Designing a nanobody against a Leptospira phosphatase

A lysine sits among hydrophobic residues on a helix of the phosphotyrosine protein phosphatase from Leptospira koniambonensis, with an arginine on a strand nearby. This site is the target for a 114-residue nanobody. All structures and binding changes described here are computed predictions, not measurements.

Target sequence: MKRFLFVCSMNRLRSPTAETIFSTIDGIDVRSAGTDKNAENPISADEIEWADCIIAMENRQRNILLKKFKSLLRDKRLIVLGIPDDYEYMDPELISILKVKMYPIFGIAV

Starting nanobody: QVQLVESGGGLVQAGGSLRLSCAASGSISSFPLSGWYRQAPGKQRELVAAIARSGSIVYADSVKGRFTLSRDNAKNTVYLQMNSLKPEDTAVYYCNVFDDQDYWGQGTQVTVSS

A model of the two together, with the target as the first chain:
Amino acid sequence: MKRFLFVCSMNRLRSPTAETIFSTIDGIDVRSAGTDKNAENPISADEIEWADCIIAMENRQRNILLKKFKSLLRDKRLIVLGIPDDYEYMDPELISILKVKMYPIFGIAV
Amino acid sequence: QVQLVESGGGLVQAGGSLRLSCAASGSISSFPLSGWYRQAPGKQRELVAAIARSGSIVYADSVKGRFTLSRDNAKNTVYLQMNSLKPEDTAVYYCNVFDDQDYWGQGTQVTVSS
């Protein structure tokens, strides 16, 4: 079971969409969190330790994670999808981009 | 660091065709995704087409049926064949590879006149 943590700022739109659409894939386990202290699920050291792979939506989240959790991230795979904060929850275009970028990482043929 | 060099952009009349090329400094087939994005003035950069390591291809809805992405692994090059061009296709086209983060070329201008 490979564990993926999806991270955006507020954990309301981008990262929950990723959690929802990928939660049914066999062999992986997914969670989502936000870097903002007012996020729906604010990121914690426990979430970082749980994850095998951390998926940031933008460089902004990666930089915050590295500032706050540098030692915990030392041996974690950290990926930046480059998906801007321009989408509503479950937006079809957001879903398409998430699948395009994540399926190769999951090792799943389309 | 991967280097990406685009070519093939230019000015073309509506209904015309262009072929964009992107040569990579490393093995293009080793990247999980390779492809093209575009950015029109005042708009965000958007995905046009991408090809996975497996060979699976995804197109933006706005270009399906008109654009064809292909990859030549021996030449470390991806191609974007753009047919039936419209003024709305006017943008800077960026070659892209994705491997845990995005890597970008310098961009090539495509201008479609009516």

Numbering runs sequentially along each chain, not by an antibody scheme. Each mutant is made from the template, the best design so far, and every changed residue belongs to the binder.

Asp102 in CDR3 forms a salt bridge with target Lys101. With Asp102Leu, would the binder hold on more firmly?

Result: No, far less firmly in the prediction, which finds no reliable binding position. Leucine cannot pair with the lysine's charge, the likely cause.

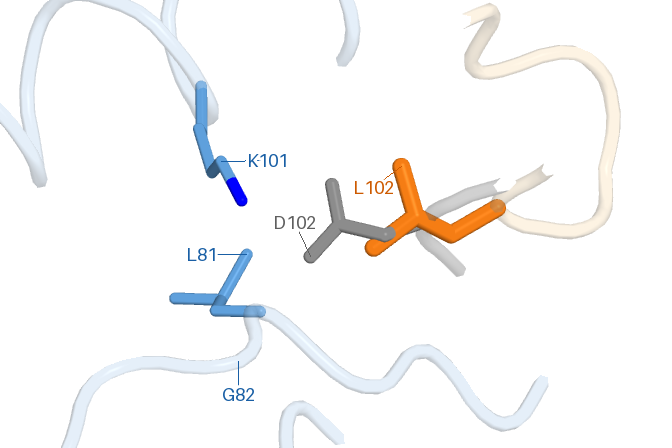
Asp102Leu overlaid on the template's pose, with the old side chain gray, the new one orange, and target Leu81, Gly82 and Lys101 blue. Dashes in these pictures mark polar contacts in a single prediction; the text follows the consensus of the predictions, so the two can differ.

Phe98 in CDR3 rests against target Leu81, Lys101 and Ile105. Does Phe98Tyr, together with Asp102Ser at the salt bridge, make a better or a worse binder?

Result: A much worse predicted binder, with uncertain placement. A hydroxyl in a greasy patch, the lost charge, or both could be responsible.

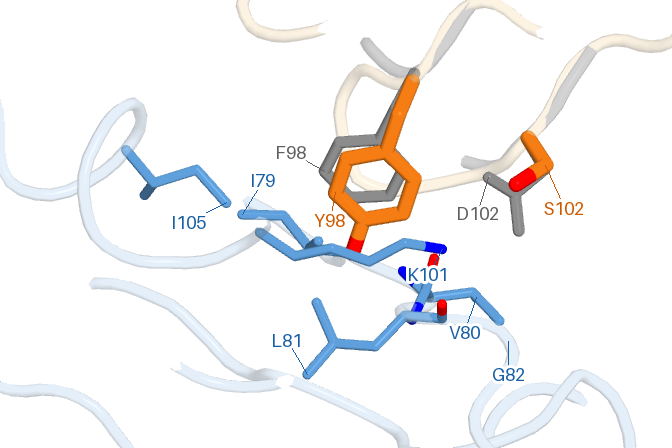
Phe98Tyr and Asp102Ser overlaid on the template's pose, near target Ile79, Leu81, Lys101 and Ile105.

Leu33 in CDR1 lies against target Val100 and Lys101. Would Leu33Tyr with Asp102Ser strengthen the grip?

Result: No, the modelled grip weakens greatly, and no convincing complex forms. Tyrosine may crowd the helix, but the missing aspartate could suffice to explain it.

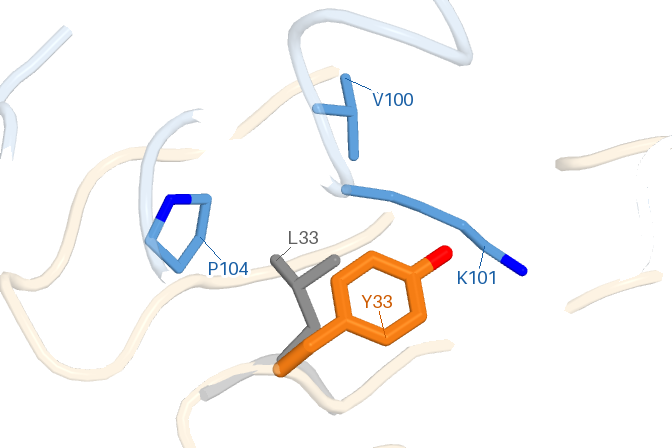
Leu33Tyr overlaid on the template's pose, beside target Val100, Lys101 and Pro104.

Gln101 in CDR3 only grazes target Arg62 and Val80. If Gln101Phe were built, would it beat the template?

Result: Probably not; they are predicted to be about even, so the template stays. The ring settles against target Val80, and binder Pro32 against target Pro104, yet these added contacts bring no clear benefit.

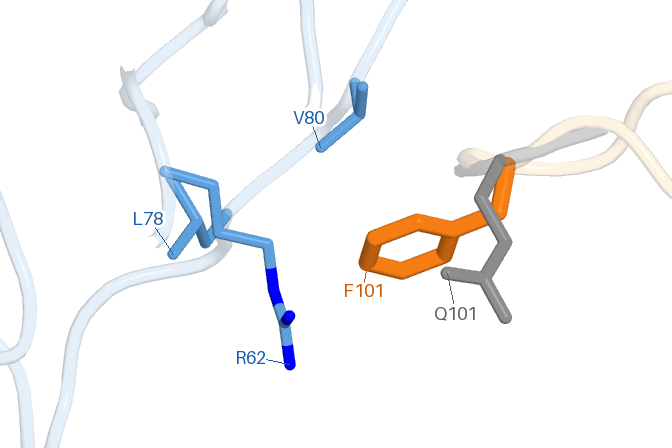
Gln101Phe beside target Arg62, Leu78 and Val80.

Ala50 in CDR2 brushes target Val100. Binder Asp100 in CDR3 engages the target strand through a salt bridge to Arg77, contact with Ile79 and a backbone-to-backbone hydrogen bond with Val80. With Ala50Gly and Asp100Ser, is binding predicted to drop?

Result: Yes, steeply, leaving the binder's position unresolved. Losing the bridge is a plausible cause, though glycine may also loosen CDR2.

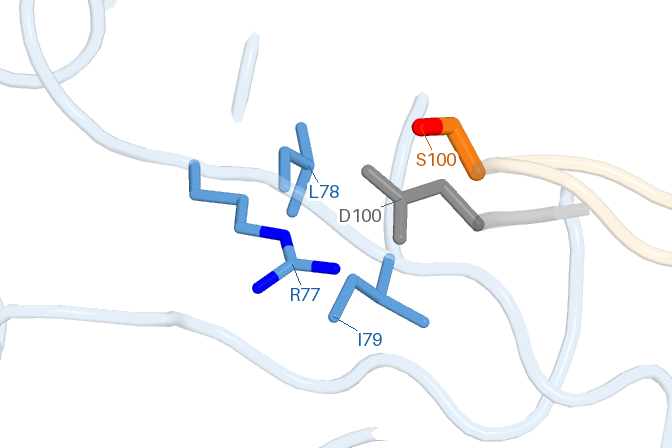
Asp100Ser overlaid on the template's pose, along target Arg77, Leu78 and Ile79.

Ser56 in CDR2 touches target Val110. If the binder carried Ser56Tyr, plus Leu33Tyr at the helix contact, would binding get stronger?

Result: No, it is expected to weaken greatly, and no dependable arrangement emerges. Either ring might be too bulky; neither is tested alone.

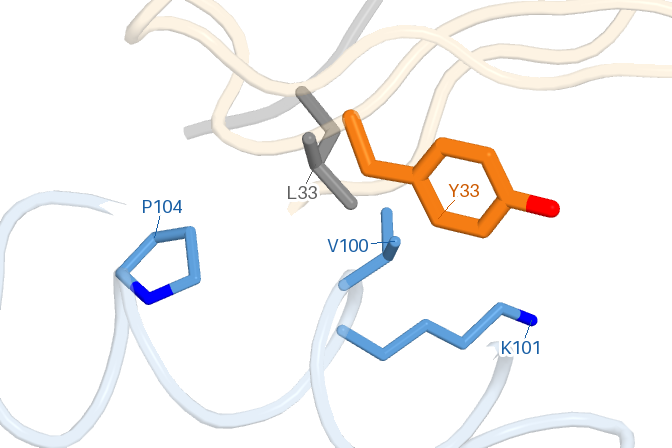
Leu33Tyr with target Val100, Lys101 and Pro104.

Pro32 in CDR1 just reaches target Pro104. With Pro32Ser, and Asp100Pro at the strand contact, would the binder hold on more firmly?

Result: No, its computed hold is far weaker and its placement doubtful. Proline at 100 has neither a charge nor a backbone NH, which could disrupt pairing with the strand, although the serine may contribute.

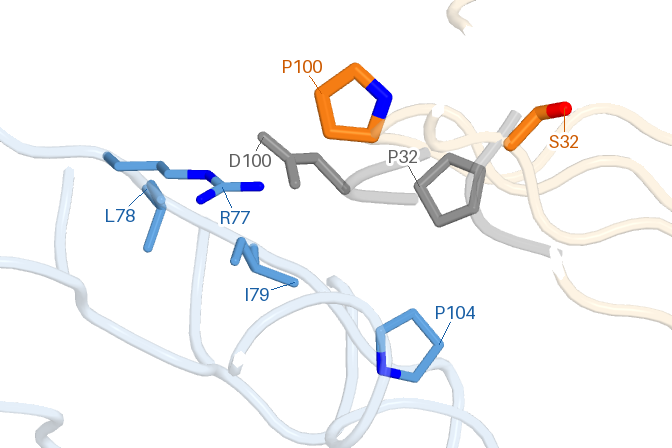
Asp100Pro and Pro32Ser overlaid on the template's pose, near target Arg77, Ile79 and Pro104.

Consider binder Pro32 by itself. Does Pro32Glu make a better or a worse binder?

Result: A far better predicted binder, and it becomes the template. Glu32 forms a salt bridge with target Arg77 and leans on target Ile105, while binder Phe98 gains contact with target Ile79. Another acidic partner for the arginine probably helps anchor CDR1.

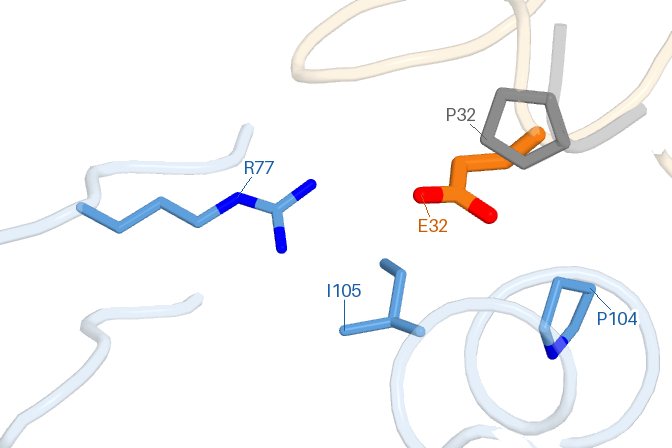
Pro32Glu with target Arg77, Pro104 and Ile105.

Binder Phe98 now nestles among target Ile79, Leu81, Lys101 and Ile105. Would Phe98Ile strengthen the grip?

Result: No, the predicted grip is much weaker, without a trustworthy fit. Isoleucine is hydrophobic too, so the ring's size and flat shape seem to matter.

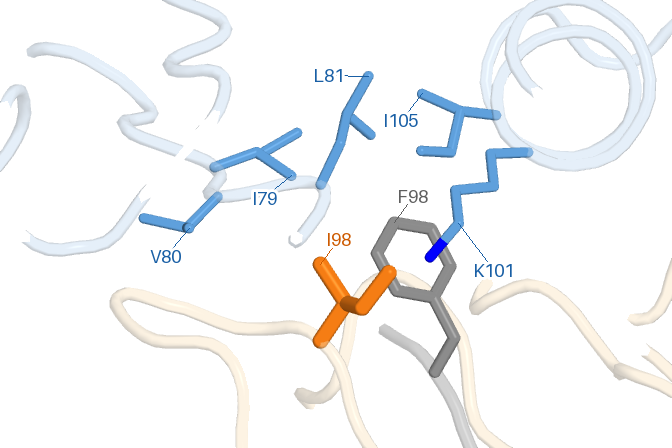
Phe98Ile among target Ile79, Leu81, Lys101 and Ile105.

Binder Glu32 meets target Arg77 and Ile105. If Glu32Leu were built, would it beat the template?

Result: Probably not; it falls far short in the prediction and cannot be placed reliably. Leucine presumably puts a greasy group beside the arginine where a polar one had been.

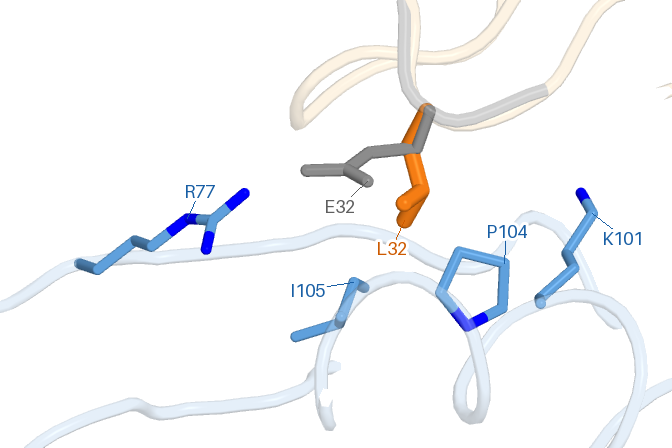
Glu32Leu overlaid on the template's pose, near target Arg77, Pro104 and Ile105.

Return to binder Phe98, between the target's strand residues Ile79 and Leu81 and its helix residues Lys101 and Ile105. With Phe98Tyr alone, is binding predicted to drop?

Result: Yes, by a wide margin, and the modelled complex becomes uncertain. Binder Asp102 is intact this time, so the added hydroxyl is enough to cause the loss. The pocket probably lacks either room or a hydrogen-bond partner for it.

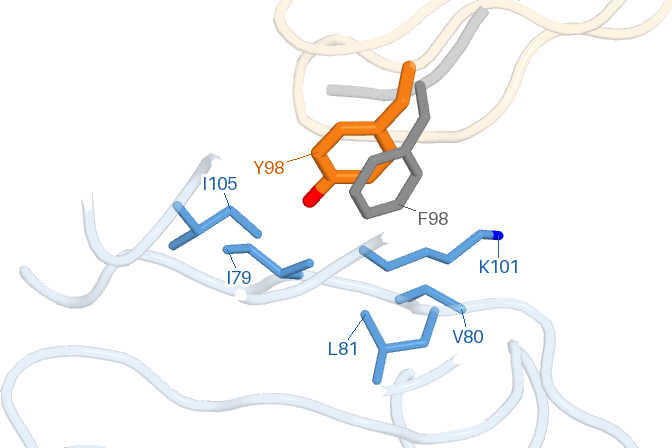
Phe98Tyr overlaid on the template's pose, among target Ile79, Leu81, Lys101 and Ile105.

Binder Glu32 and Asp102 pair with target Arg77 and Lys101, respectively. If the binder carried Glu32Trp and Asp102His, would binding get stronger?

Result: No, it is predicted to weaken sharply, with no clear docking position. Both acids are gone and tryptophan adds bulk, so any of these differences could contribute.

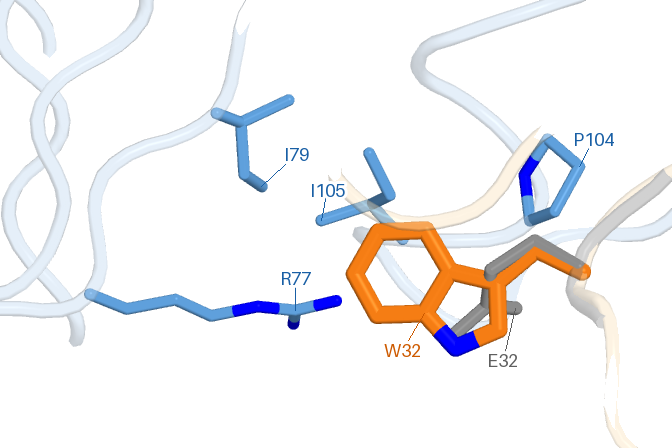
Glu32Trp overlaid on the template's pose, near target Arg77, Ile79, Pro104 and Ile105.

Binder Asp100 still bridges to target Arg77, touches Ile79 and bonds to the backbone of Val80. With Asp100Gly, would the binder hold on more firmly?

Result: No, far less firmly in the prediction, and the binder shifts. Gly100 only skims target Val80, Leu81 and Gly82. Binder Glu32 trades target Ile105 for Ile79, binder Leu33 and Tyr37 lose target Val100 and Ile97, respectively, and binder Val58 reaches target Pro104. Binder Arg53 also ends up near target Arg77, a like charge. The aspartate appears to hold the whole interface in register.

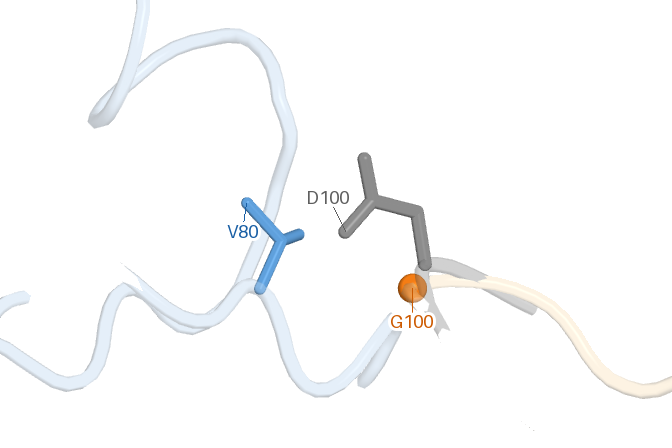
Asp100Gly beside target Val80, with the template overlaid on the mutant's pose.

Ala52 in CDR2 lightly touches target Pro104 and Val110, while binder Glu32 holds target Arg77 and Ile105. Do Glu32Asn and Ala52Asp make a better or a worse binder?

Result: A better predicted binder, and both changes enter the template. Asp52 rests against Val110, the last residue of the target chain, and hydrogen bonds to its backbone. Asn32 gives up the salt bridge and lies against target Pro104. Binder Tyr37, Leu47 and Val58 lose contact with target Ile97, Val100 and Val110, respectively. The new CDR2 bond may outweigh these losses, but neither change is tested alone. The bridge from position 32 is evidently dispensable in this combination.

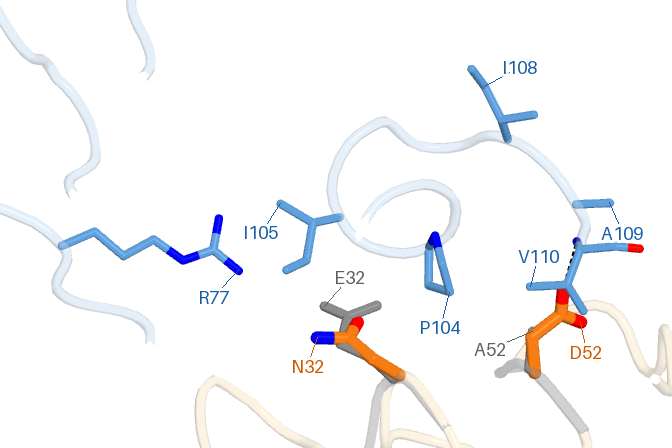
Glu32Asn and Ala52Asp with target Arg77, Pro104, Ile105 and Val110.

Binder Asp52 now bonds to the backbone of target Val110. Would Asp52Glu, the same charge on a side chain one carbon longer, strengthen the grip?

Result: No, the computed grip is much weaker. Glu52 touches target Pro104 and Val110, and binder Val58 regains target Val110, but the hydrogen bond is gone. The longer side chain probably overshoots its partner.

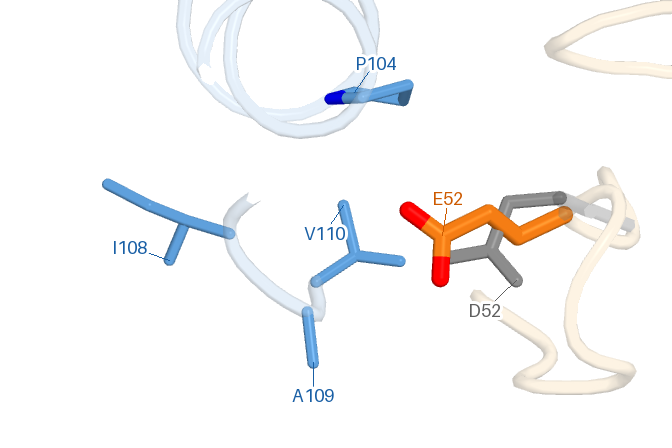
Asp52Glu with target Pro104, Ile108, Ala109 and Val110.

Binder Asp100 engages the target strand at Arg77, Ile79 and Val80, and its neighbour Gln101 grazes target Arg62 and Val80. If Asp100Ile with Gln101Leu were built, would it beat the template?

Result: Probably not; it is predicted to fall far short, with no settled position. Position 101 tolerates phenylalanine in an earlier mutant, so the lost aspartate is the likelier cause, though this pair cannot show that.

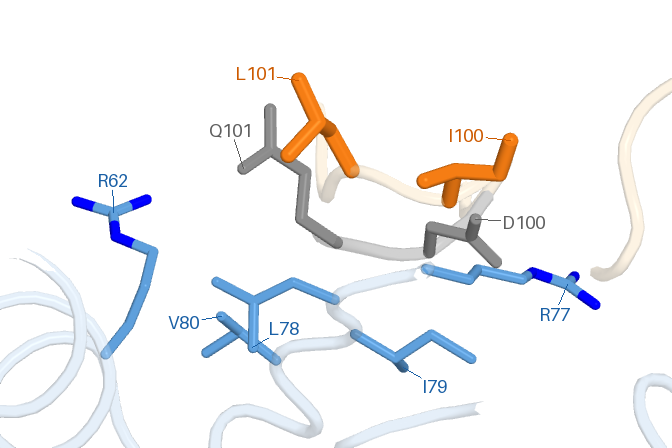
Asp100Ile and Gln101Leu overlaid on the template's pose, near target Arg62, Arg77, Ile79 and Val80.

The best design overall differs from the start by Pro32Asn and Ala52Asp. It is predicted to bind far better than the starting nanobody, with a confidently modelled interface.

Final nanobody: QVQLVESGGGLVQAGGSLRLSCAASGSISSFNLSGWYRQAPGKQRELVAAIDRSGSIVYADSVKGRFTLSRDNAKNTVYLQMNSLKPEDTAVYYCNVFDDQDYWGQGTQVTVSS

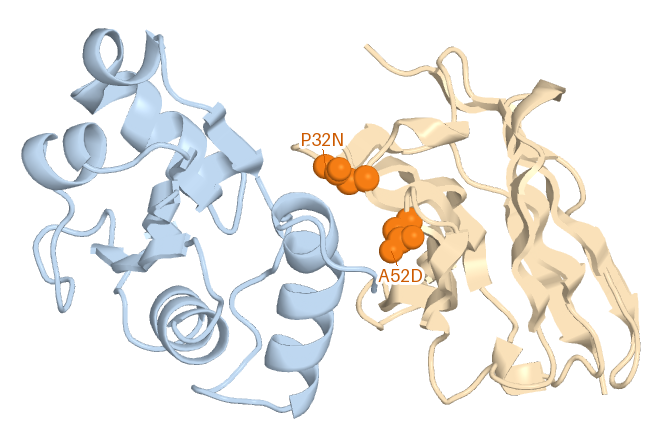
The whole final complex, with the target pale blue, the binder pale orange, and the changed side chains Asn32 and Asp52 as orange spheres.

What does this target want from a binder? The predictions favor a CDR3 with an acid for each of the site's two central positive charges: Asp100 for target Arg77, with a backbone bond to the same strand, and Asp102 for target Lys101. They also favor phenylalanine at 98, filling the hydrophobic space by target Leu81 and Ile105. Around this core, binder Leu33 and Val58 cover target Val100, framework Gln44 hydrogen bonds to target Asp86, and the short acid at 52 reaches the backbone of target Val110. Position 32 does well with glutamate, or with asparagine when Asp52 is present.

The predictions disfavor removing either of those CDR3 acids, putting isoleucine or tyrosine at 98, placing leucine at 32, and lengthening the acid at 52. Tyrosine at 33 or 56 is suspect, though seen only alongside other changes. Extra hydrophobic contact alone, as at binder position 101, brings no predicted gain.